Editing a nanobody against VapD

The target is the endoribonuclease VapD from Nostocales, possibly just one domain of it. The binder is a 116-residue nanobody.

Target sequence: MYAISFDMDIESLKQSYGDPYNNAYGEIKKVLSSHGFTRQQGSVYFGNESVNAVTCVLAVQDLSRRLPWFPVSVRDIRMLRIEENNDLLPAVQANLPNP

Starting nanobody: EVKLVESGGGLVQPGGSLRLSCAASGSTISDLEAGWYRQTPGKQRDLVADITITGKILYGDSVKGRFTISRDNTKNTVYLQMNSLKPEDTAVYYCYGFLRGRGLYWGQGTQVTVSS

Computed backbone of the complex, before any changes:
């Protein structure tokens, strides 16, 4: 499974996208969703079972093409190959200290 | 510079077989996530097969069970064995490779035609 993780430079985003700058994330979501990605948490998106490295590259290039503010505002963007995705919520709840 | 050269395309009857080759230069094939896309005129490229640097394999739904991707590191080449070919498999087949820190590279494509 592949994921895309990105980090935006907020000052660049305020200057290039404007306010409220949080709306920019909605536009990113629309583009990535059209390439088979689903937002998991924050700026981490998981690709479906048909996604490979090509899909990830093309999706990122489409972000740059459709969203002129994206190239100047993104600080970091990565493709992650994930062998296993395991839920750790049960571990957080195990042996919880009494408040 | 990474270069990818396909070979092995051609005309074949339904039910026949072909083997495509993708020879890499400018990088070792073991450093590439590599594979094959295909395209028919007027349509988007469809995934045929993908092999990761760790050897995990993904097939397109329409070719699963009939096509086999493999990698020969000593020949710096990725192969696509295509069996039980159907007219729907007619397309231009493109080899690709993804190299970490560099990006995506495409071959020129090789025509595969399945007709009686």
């Amino acid at each position: 499974m592949y994921a895309i993780s990105f980090d935006m430079d907020i000052e660049s985003l305020k200057q290039s996208y404007g306010d409220p700058y949080n709306n920019a994330y909605g536009e990113i979501k629309k583009v990535l969703s059209s390439h088979g990605f689903t937002r998991q948490q924050g700026s981490v998106y998981f690709g479906n079972e048909s996604v490979n490295a090509v899909t990830c590259v093309l999706a990122v290039q489409d972000l740059s093409r459709r969203l002129p503010w994206f190239p100047v505002s993104v600080r970091d963007i990565r493709m992650l190959r994930i062998e296993e995705n395991n839920d750790l919520l049960p571990a957080v709840q195990a042996n919880l200290p009494n408040p | 510079e990474v270069k990818l050269v396909e070979s092995g395309g051609g005309l074949v009857q339904p039910g026949g077989s072909l083997r495509l080759s993708c020879a890499a230069s400018g990088s070792t094939i073991s450093d590439l996530e590599a594979g094959w896309y295909r395209q028919t005129p007027g349509k988007q490229r469809d995934l045929v097969a993908d092999i990761t640097i760790t050897g995990k394999i993904l097939y397109g739904d329409s070719v699963k069970g009939r096509f086999t991707i493999s990698r020969d590191n000593t020949k710096n080449t990725v192969y696509l064995q295509m069996n039980s070919l159907k007219p729907e498999d007619t397309a231009v087949y493109y080899c690709y490779g993804f190299l970490r820190g560099r990006g995506l590279y495409w071959g020129q494509g090789t025509q595969v035609t399945v007709s009686s």

The site on VapD spans helix residues Ala53, Val54 and Val57, strand residues Tyr2, Met79 and Arg81, and loop residues Glu49, Ser50, Asn52 and Glu83. Numbering runs sequentially along each chain and follows no antibody scheme.

All structures here are predictions, and the outcomes are computed from them, not measured. Each trial edits the parent sequence, meaning the best nanobody up to that point, and is compared with it.

1. Q: What does p.Thr28Gly + p.Asp31Ile do in CDR1? A: The pair is predicted to be helpful, and both edits enter the parent sequence. Neither position keeps hold of the target before or after, and the binder's Glu33 even loses its salt bridge to target Arg81. The contacts therefore don't explain the gain, and neither edit can claim it alone.

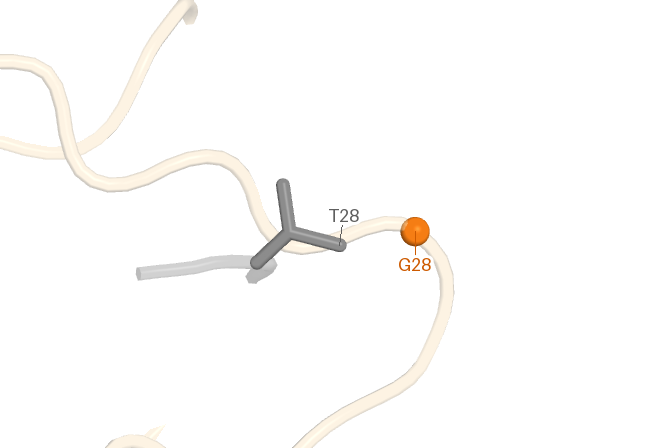
The p.Thr28Gly site, with the old binder overlaid on the new pose and no target residue near enough to draw; close-ups show old side chains in gray, new ones in orange and target residues in blue. Only one of the repeated predictions is pictured each time, with dashes for its possible hydrogen bonds; the text follows the consensus of the predictions, so the two can differ.

2. Q: How does p.Leu58Ile + p.Phe98Ser, in CDR2 and CDR3, fare? A: Predicted affinity falls sharply, and the pair is dropped. In the parent sequence, Leu58 rests on target Ser50, while Phe98 covers target Ala53, Val57 and Met79. The variant cannot be placed reliably. Small, polar serine is probably a poor cover for that greasy patch, but isoleucine's branching next to the backbone may cost something too.

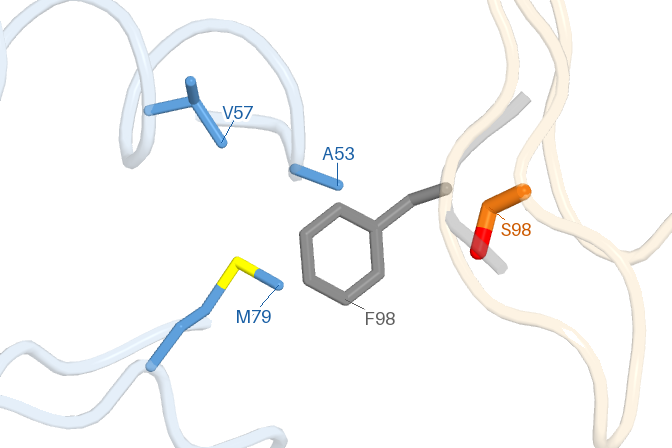
The p.Phe98Ser edit beside target Ala53, Val57 and Met79.

3. Q: What about p.Glu33Arg in CDR1? A: This variant is expected to be a much weaker binder and is set aside. The binder's Glu33 hydrogen-bonds to target Tyr2 and to the backbone of target Ala53, and nestles against both residues. With arginine, no dependable binding arrangement emerges. A longer, positive side chain that donates hydrogen bonds is presumably unable to stand in for an acceptor here.

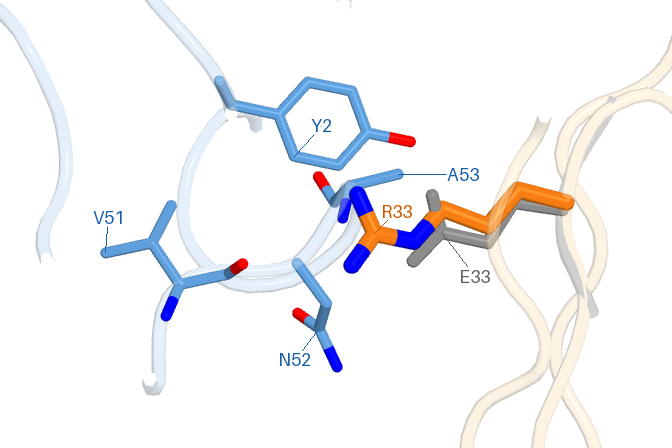
The p.Glu33Arg variant overlaid on the earlier pose, with target Tyr2, Val51, Asn52 and Ala53.

4. Q: How does p.Leu58Met in CDR2 compare? A: It ranks higher and becomes the parent sequence. Leucine sits against target Ser50, whereas methionine only brushes target Glu49, Ser50 and Val51. Such light contact does not readily account for the gain, though a flexible, unbranched chain may settle more easily along this loop.

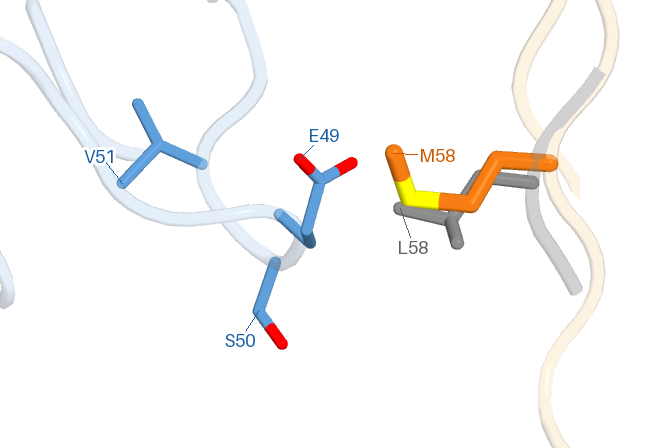
The p.Leu58Met edit near target Glu49, Ser50 and Val51.

5. Q: What comes of p.Ile31Thr + p.Thr54Tyr, in CDR1 and CDR2? A: The pair is predicted to be harmless but brings no real gain, so the parent sequence stands. Binder position 31 stays clear of the target with either residue. At binder position 54, threonine grazes target Arg81 and Glu83, and tyrosine leans on Arg81. Aromatic rings often pair well with arginine, yet the added contact yields no net benefit in this combination.

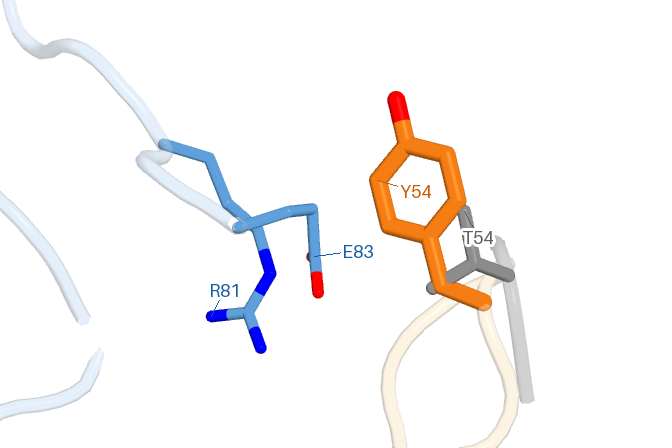
The p.Thr54Tyr edit with target Arg81 and Glu83.

6. Q: Does p.Ser30Arg in CDR1 make a difference? A: Predicted affinity is about level, and the edit is not kept. Neither serine nor arginine forms a lasting contact with VapD. With no partner for the new charge, this position seems to have little say in the interface.

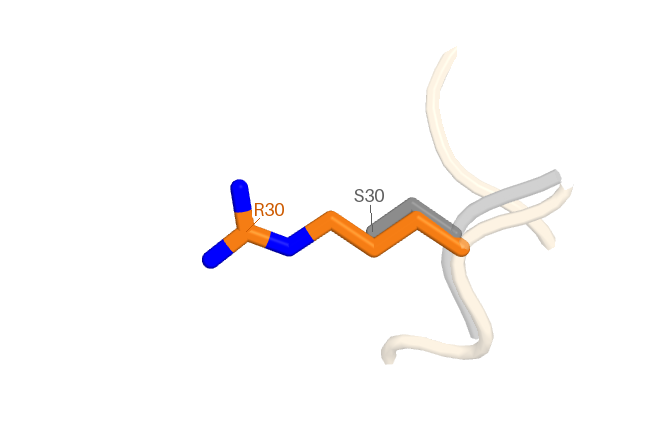
The p.Ser30Arg edit, with no target residue close enough to show.

7. Q: What is the effect of p.Met58Tyr in CDR2? A: The predicted effect is negative, so methionine stays. Its light touch on target Glu49, Ser50 and Val51 disappears, and tyrosine finds no stable contact in exchange. A rigid ring may be unable to follow the loop as a flexible chain can.

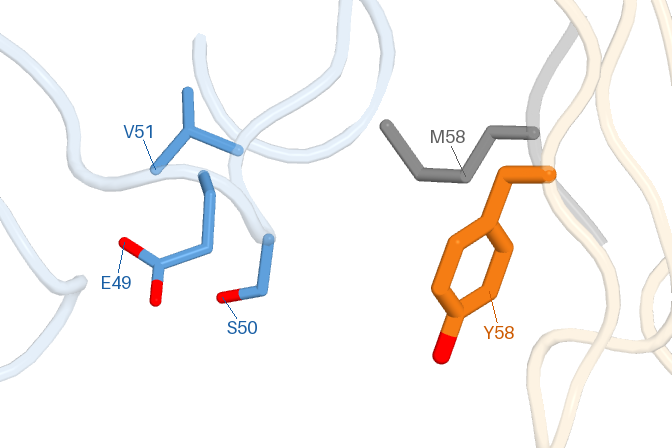
The p.Met58Tyr edit alongside target Glu49, Ser50 and Val51.

8. Q: How does p.Leu104Arg in CDR3 do? A: It ranks far lower and is discarded. The binder's Leu104 lies against Val54 and Val57 on the target helix, and the arginine variant has no trustworthy placement. Valines offer nothing to offset a charge, so the likely problem is trading a snug nonpolar fit for a group that prefers water.

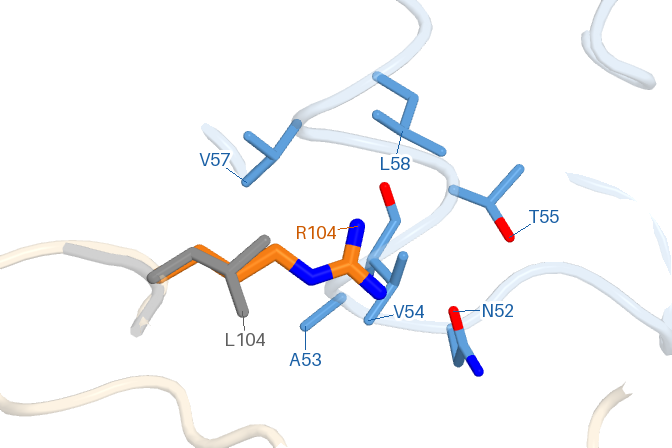
The p.Leu104Arg variant overlaid on the earlier pose, with target residues including Val54 and Val57.

9. Q: What happens with p.Glu33Leu + p.Tyr96Gln, in CDR1 and CDR3? A: The pair is predicted to be very harmful, and neither edit is retained. The model no longer settles on a convincing complex. Leucine cannot make Glu33's hydrogen bonds to target Tyr2 and Ala53, and glutamine lacks the ring that Tyr96 lays on target Val54. Either loss could matter, and this trial cannot separate them.

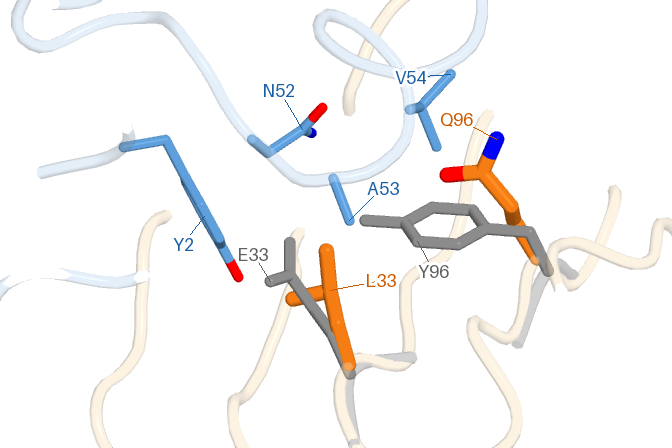
The p.Glu33Leu + p.Tyr96Gln variant overlaid on the earlier pose, with target Tyr2, Asn52, Ala53 and Val54.

10. Q: Where does p.Thr54Asp + p.Leu99Val, in CDR2 and CDR3, land? A: Predicted affinity rises, and both edits carry forward. The binder's Thr54 only skims target Arg81 and Glu83, but aspartate forms a salt bridge with Arg81. Binder position 99 has no persistent contact as leucine or valine. The new charge pair is the more visible explanation, although it is never tested apart from the valine.

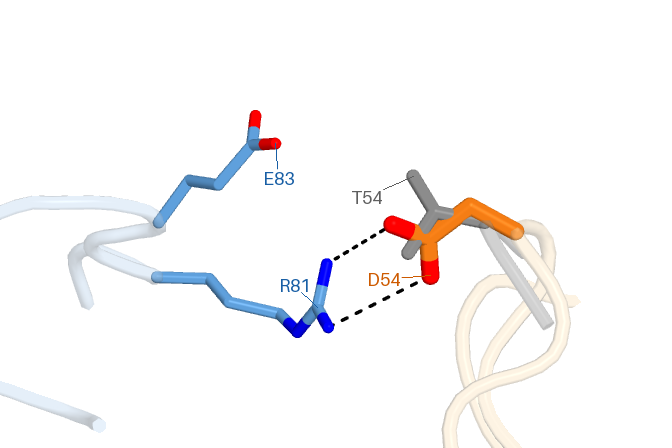
The p.Thr54Asp edit next to target Arg81 and Glu83.

11. Q: What does p.Glu33Asn do in CDR1? A: The predicted effect is strongly negative, so glutamate remains. Asparagine still hydrogen-bonds to target Tyr2 and touches target Ala53, but it loses the bond to the Ala53 backbone and the close fit against Tyr2. Being shorter and neutral, it may be unable to serve both partners. Elsewhere, the binder's Lys56 gains a salt bridge to target Glu83, while its Asp54 comes near that same negative charge.

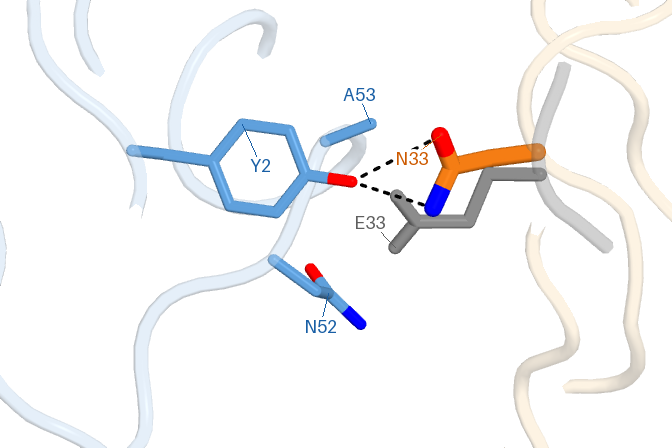
The p.Glu33Asn edit with target Tyr2, Asn52 and Ala53.

12. Q: How does p.Met58Gln in CDR2 turn out? A: The variant is expected to be a stronger binder and becomes the parent sequence. Methionine by now rests on target Ser50; glutamine keeps that contact and adds a hydrogen bond to the Ser50 backbone. The binder's Glu33 also gains contact with target Asn52, and its Asp50 hydrogen-bonds to that residue. Similar reach with a polar tip appears to suit this loop, even though the binder's Asp54 ends up near the like charge of target Glu83.

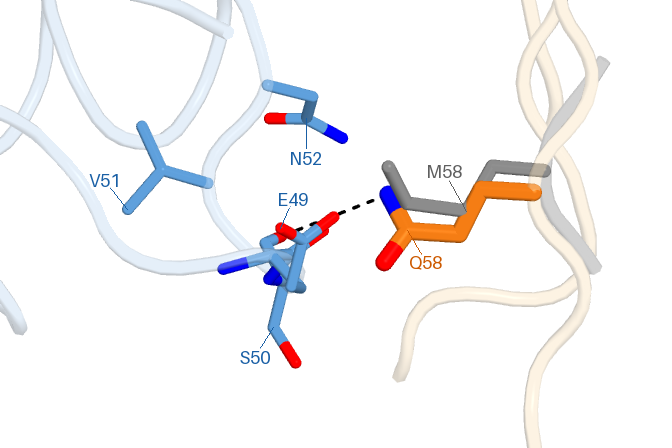
The p.Met58Gln edit beside target Glu49, Ser50, Val51 and Asn52.

13. Q: What follows from p.Thr52Val + p.Gln58Tyr, both in CDR2? A: The design ranks much lower, and the parent sequence is unchanged. At binder position 52, valine meets target Arg81 just as threonine does. Tyrosine, however, gives up glutamine's hold on target Ser50, and the binder's Glu33 and Asp50 lose their contacts with target Asn52. Trial 7 makes tyrosine the likelier cause, without clearing valine.

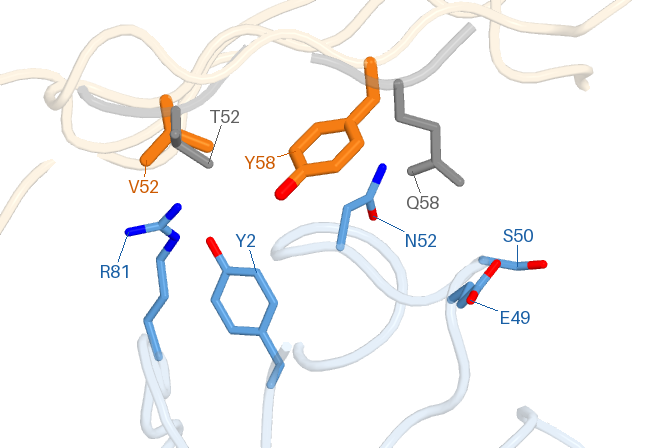
The p.Thr52Val + p.Gln58Tyr edits with target Tyr2, Glu49, Ser50, Asn52 and Arg81.

14. Q: How about p.Gln58Thr + p.Leu104Phe, in CDR2 and CDR3? A: Predicted affinity falls steeply, and both edits are left behind. No reliable complex is available to inspect. Threonine is probably too short for glutamine's bond to the target Ser50 backbone, and phenylalanine, though nonpolar, may crowd target Val54 and Val57 where leucine fits. The cost cannot be assigned to either edit.

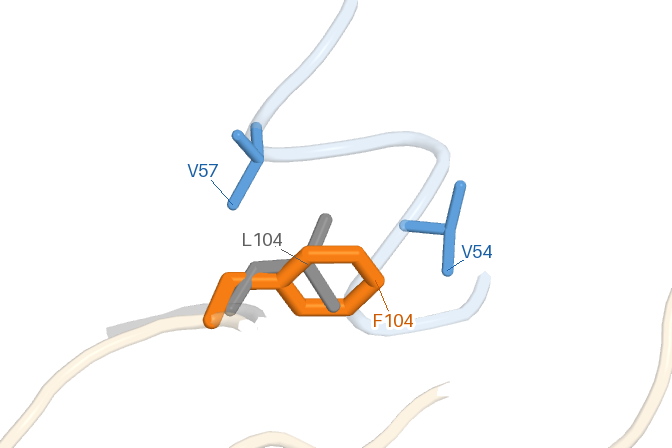
The p.Leu104Phe edit overlaid on the earlier pose, with target Val54 and Val57.

15. Q: What is the result of p.Gln58Ile in CDR2? A: It is predicted to be very harmful, so glutamine stays. Isoleucine only glances off target Glu49 and Ser50, and its hydrocarbon side chain cannot hydrogen-bond to the Ser50 backbone. This also suggests that Ile58 could have contributed to the drop in trial 2.

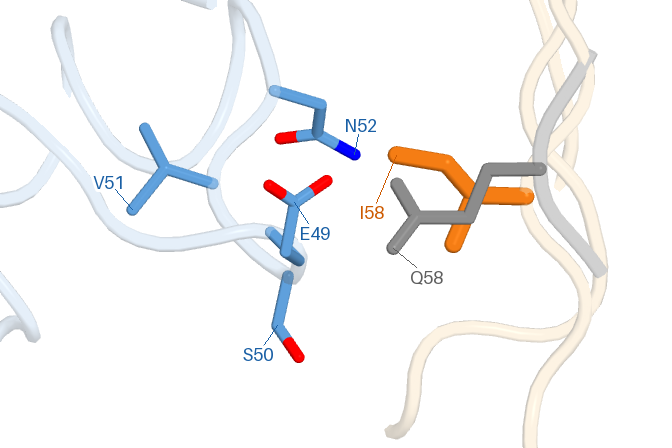
The p.Gln58Ile edit near target Glu49, Ser50, Val51 and Asn52.

16. Q: How does p.Asp50Tyr + p.Asp54Thr in CDR2 perform? A: This variant is expected to be a far weaker binder and is not adopted. Its position on VapD is uncertain. The edits remove the acid that hydrogen-bonds to target Asn52 and the acid that pairs with target Arg81, near Glu83. Earlier designs dock well with Thr54, which points toward the bulky Tyr50, but the pair is only tested together.

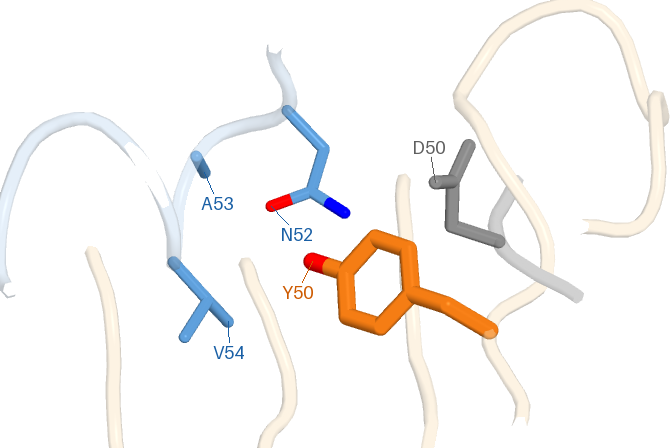
The p.Asp50Tyr edit with target Asn52, Ala53 and Val54.

17. Q: What does p.Glu33Asp in CDR1 bring? A: It ranks far lower, and glutamate is kept. Aspartate preserves the charge, the hydrogen bond to target Tyr2 and some contact with target Ala53. It loses the Ala53 backbone bond and the close fit with target Tyr2 and Asn52, while the binder's Gln58 loses its bond to target Ser50. Since aspartate is just one carbon shorter, reach appears essential and charge alone insufficient.

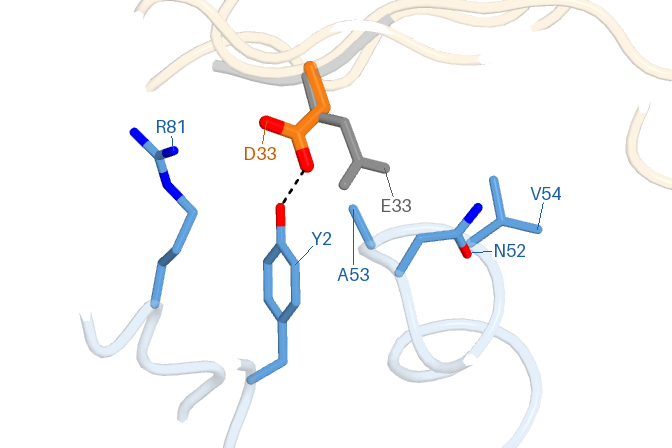
The p.Glu33Asp edit among target Tyr2, Asn52, Ala53, Val54 and Arg81.

The best design overall comes from trial 12 and carries p.Thr28Gly + p.Asp31Ile + p.Thr54Asp + p.Leu58Gln + p.Leu99Val relative to the start. It ranks far higher than the starting nanobody, and its interface is predicted with confidence.

Final nanobody: EVKLVESGGGLVQPGGSLRLSCAASGSGISILEAGWYRQTPGKQRDLVADITIDGKIQYGDSVKGRFTISRDNTKNTVYLQMNSLKPEDTAVYYCYGFVRGRGLYWGQGTQVTVSS

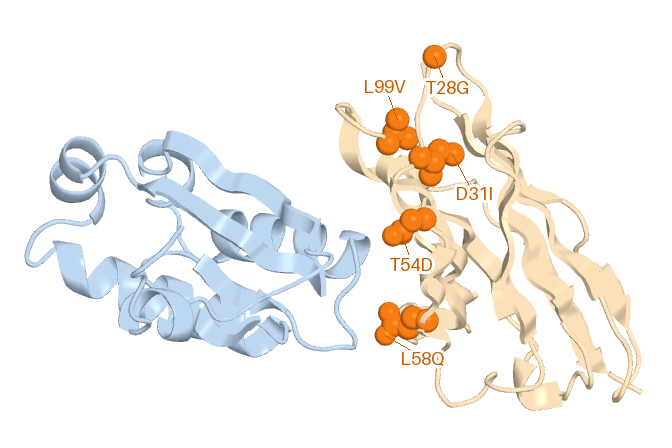
The whole final complex, with the target in pale blue, the binder in pale orange and side chains that differ from the start as orange spheres.

So what does VapD want from a binder? The predictions favor glutamate at binder position 33, long enough to accept hydrogen bonds from both target Tyr2 and the Ala53 backbone. Shorter or positive replacements rank far lower. At binder position 58, they favor a long, flexible chain, best of all glutamine bonding to the target Ser50 backbone, over a ring or a side chain branched next to the backbone.

On the nonpolar patch of target Ala53, Val54, Val57 and Met79, the favored design keeps Tyr96, Phe98, Leu104 and the framework's Tyr37 and Trp106. Avoid arginine at binder position 104. Evidence for Tyr96 and Phe98 comes only from paired edits, and the framework residues are untested.

Around that patch, the predictions favor matched polar partners: the binder's Asp50 and Tyr37 with target Asn52, its Asp54 with target Arg81, and its Lys56 with target Glu83, though none is tested alone. Binder positions 28, 30, 31 and 99 lie off the interface, and the contacts offer no rule for choosing them.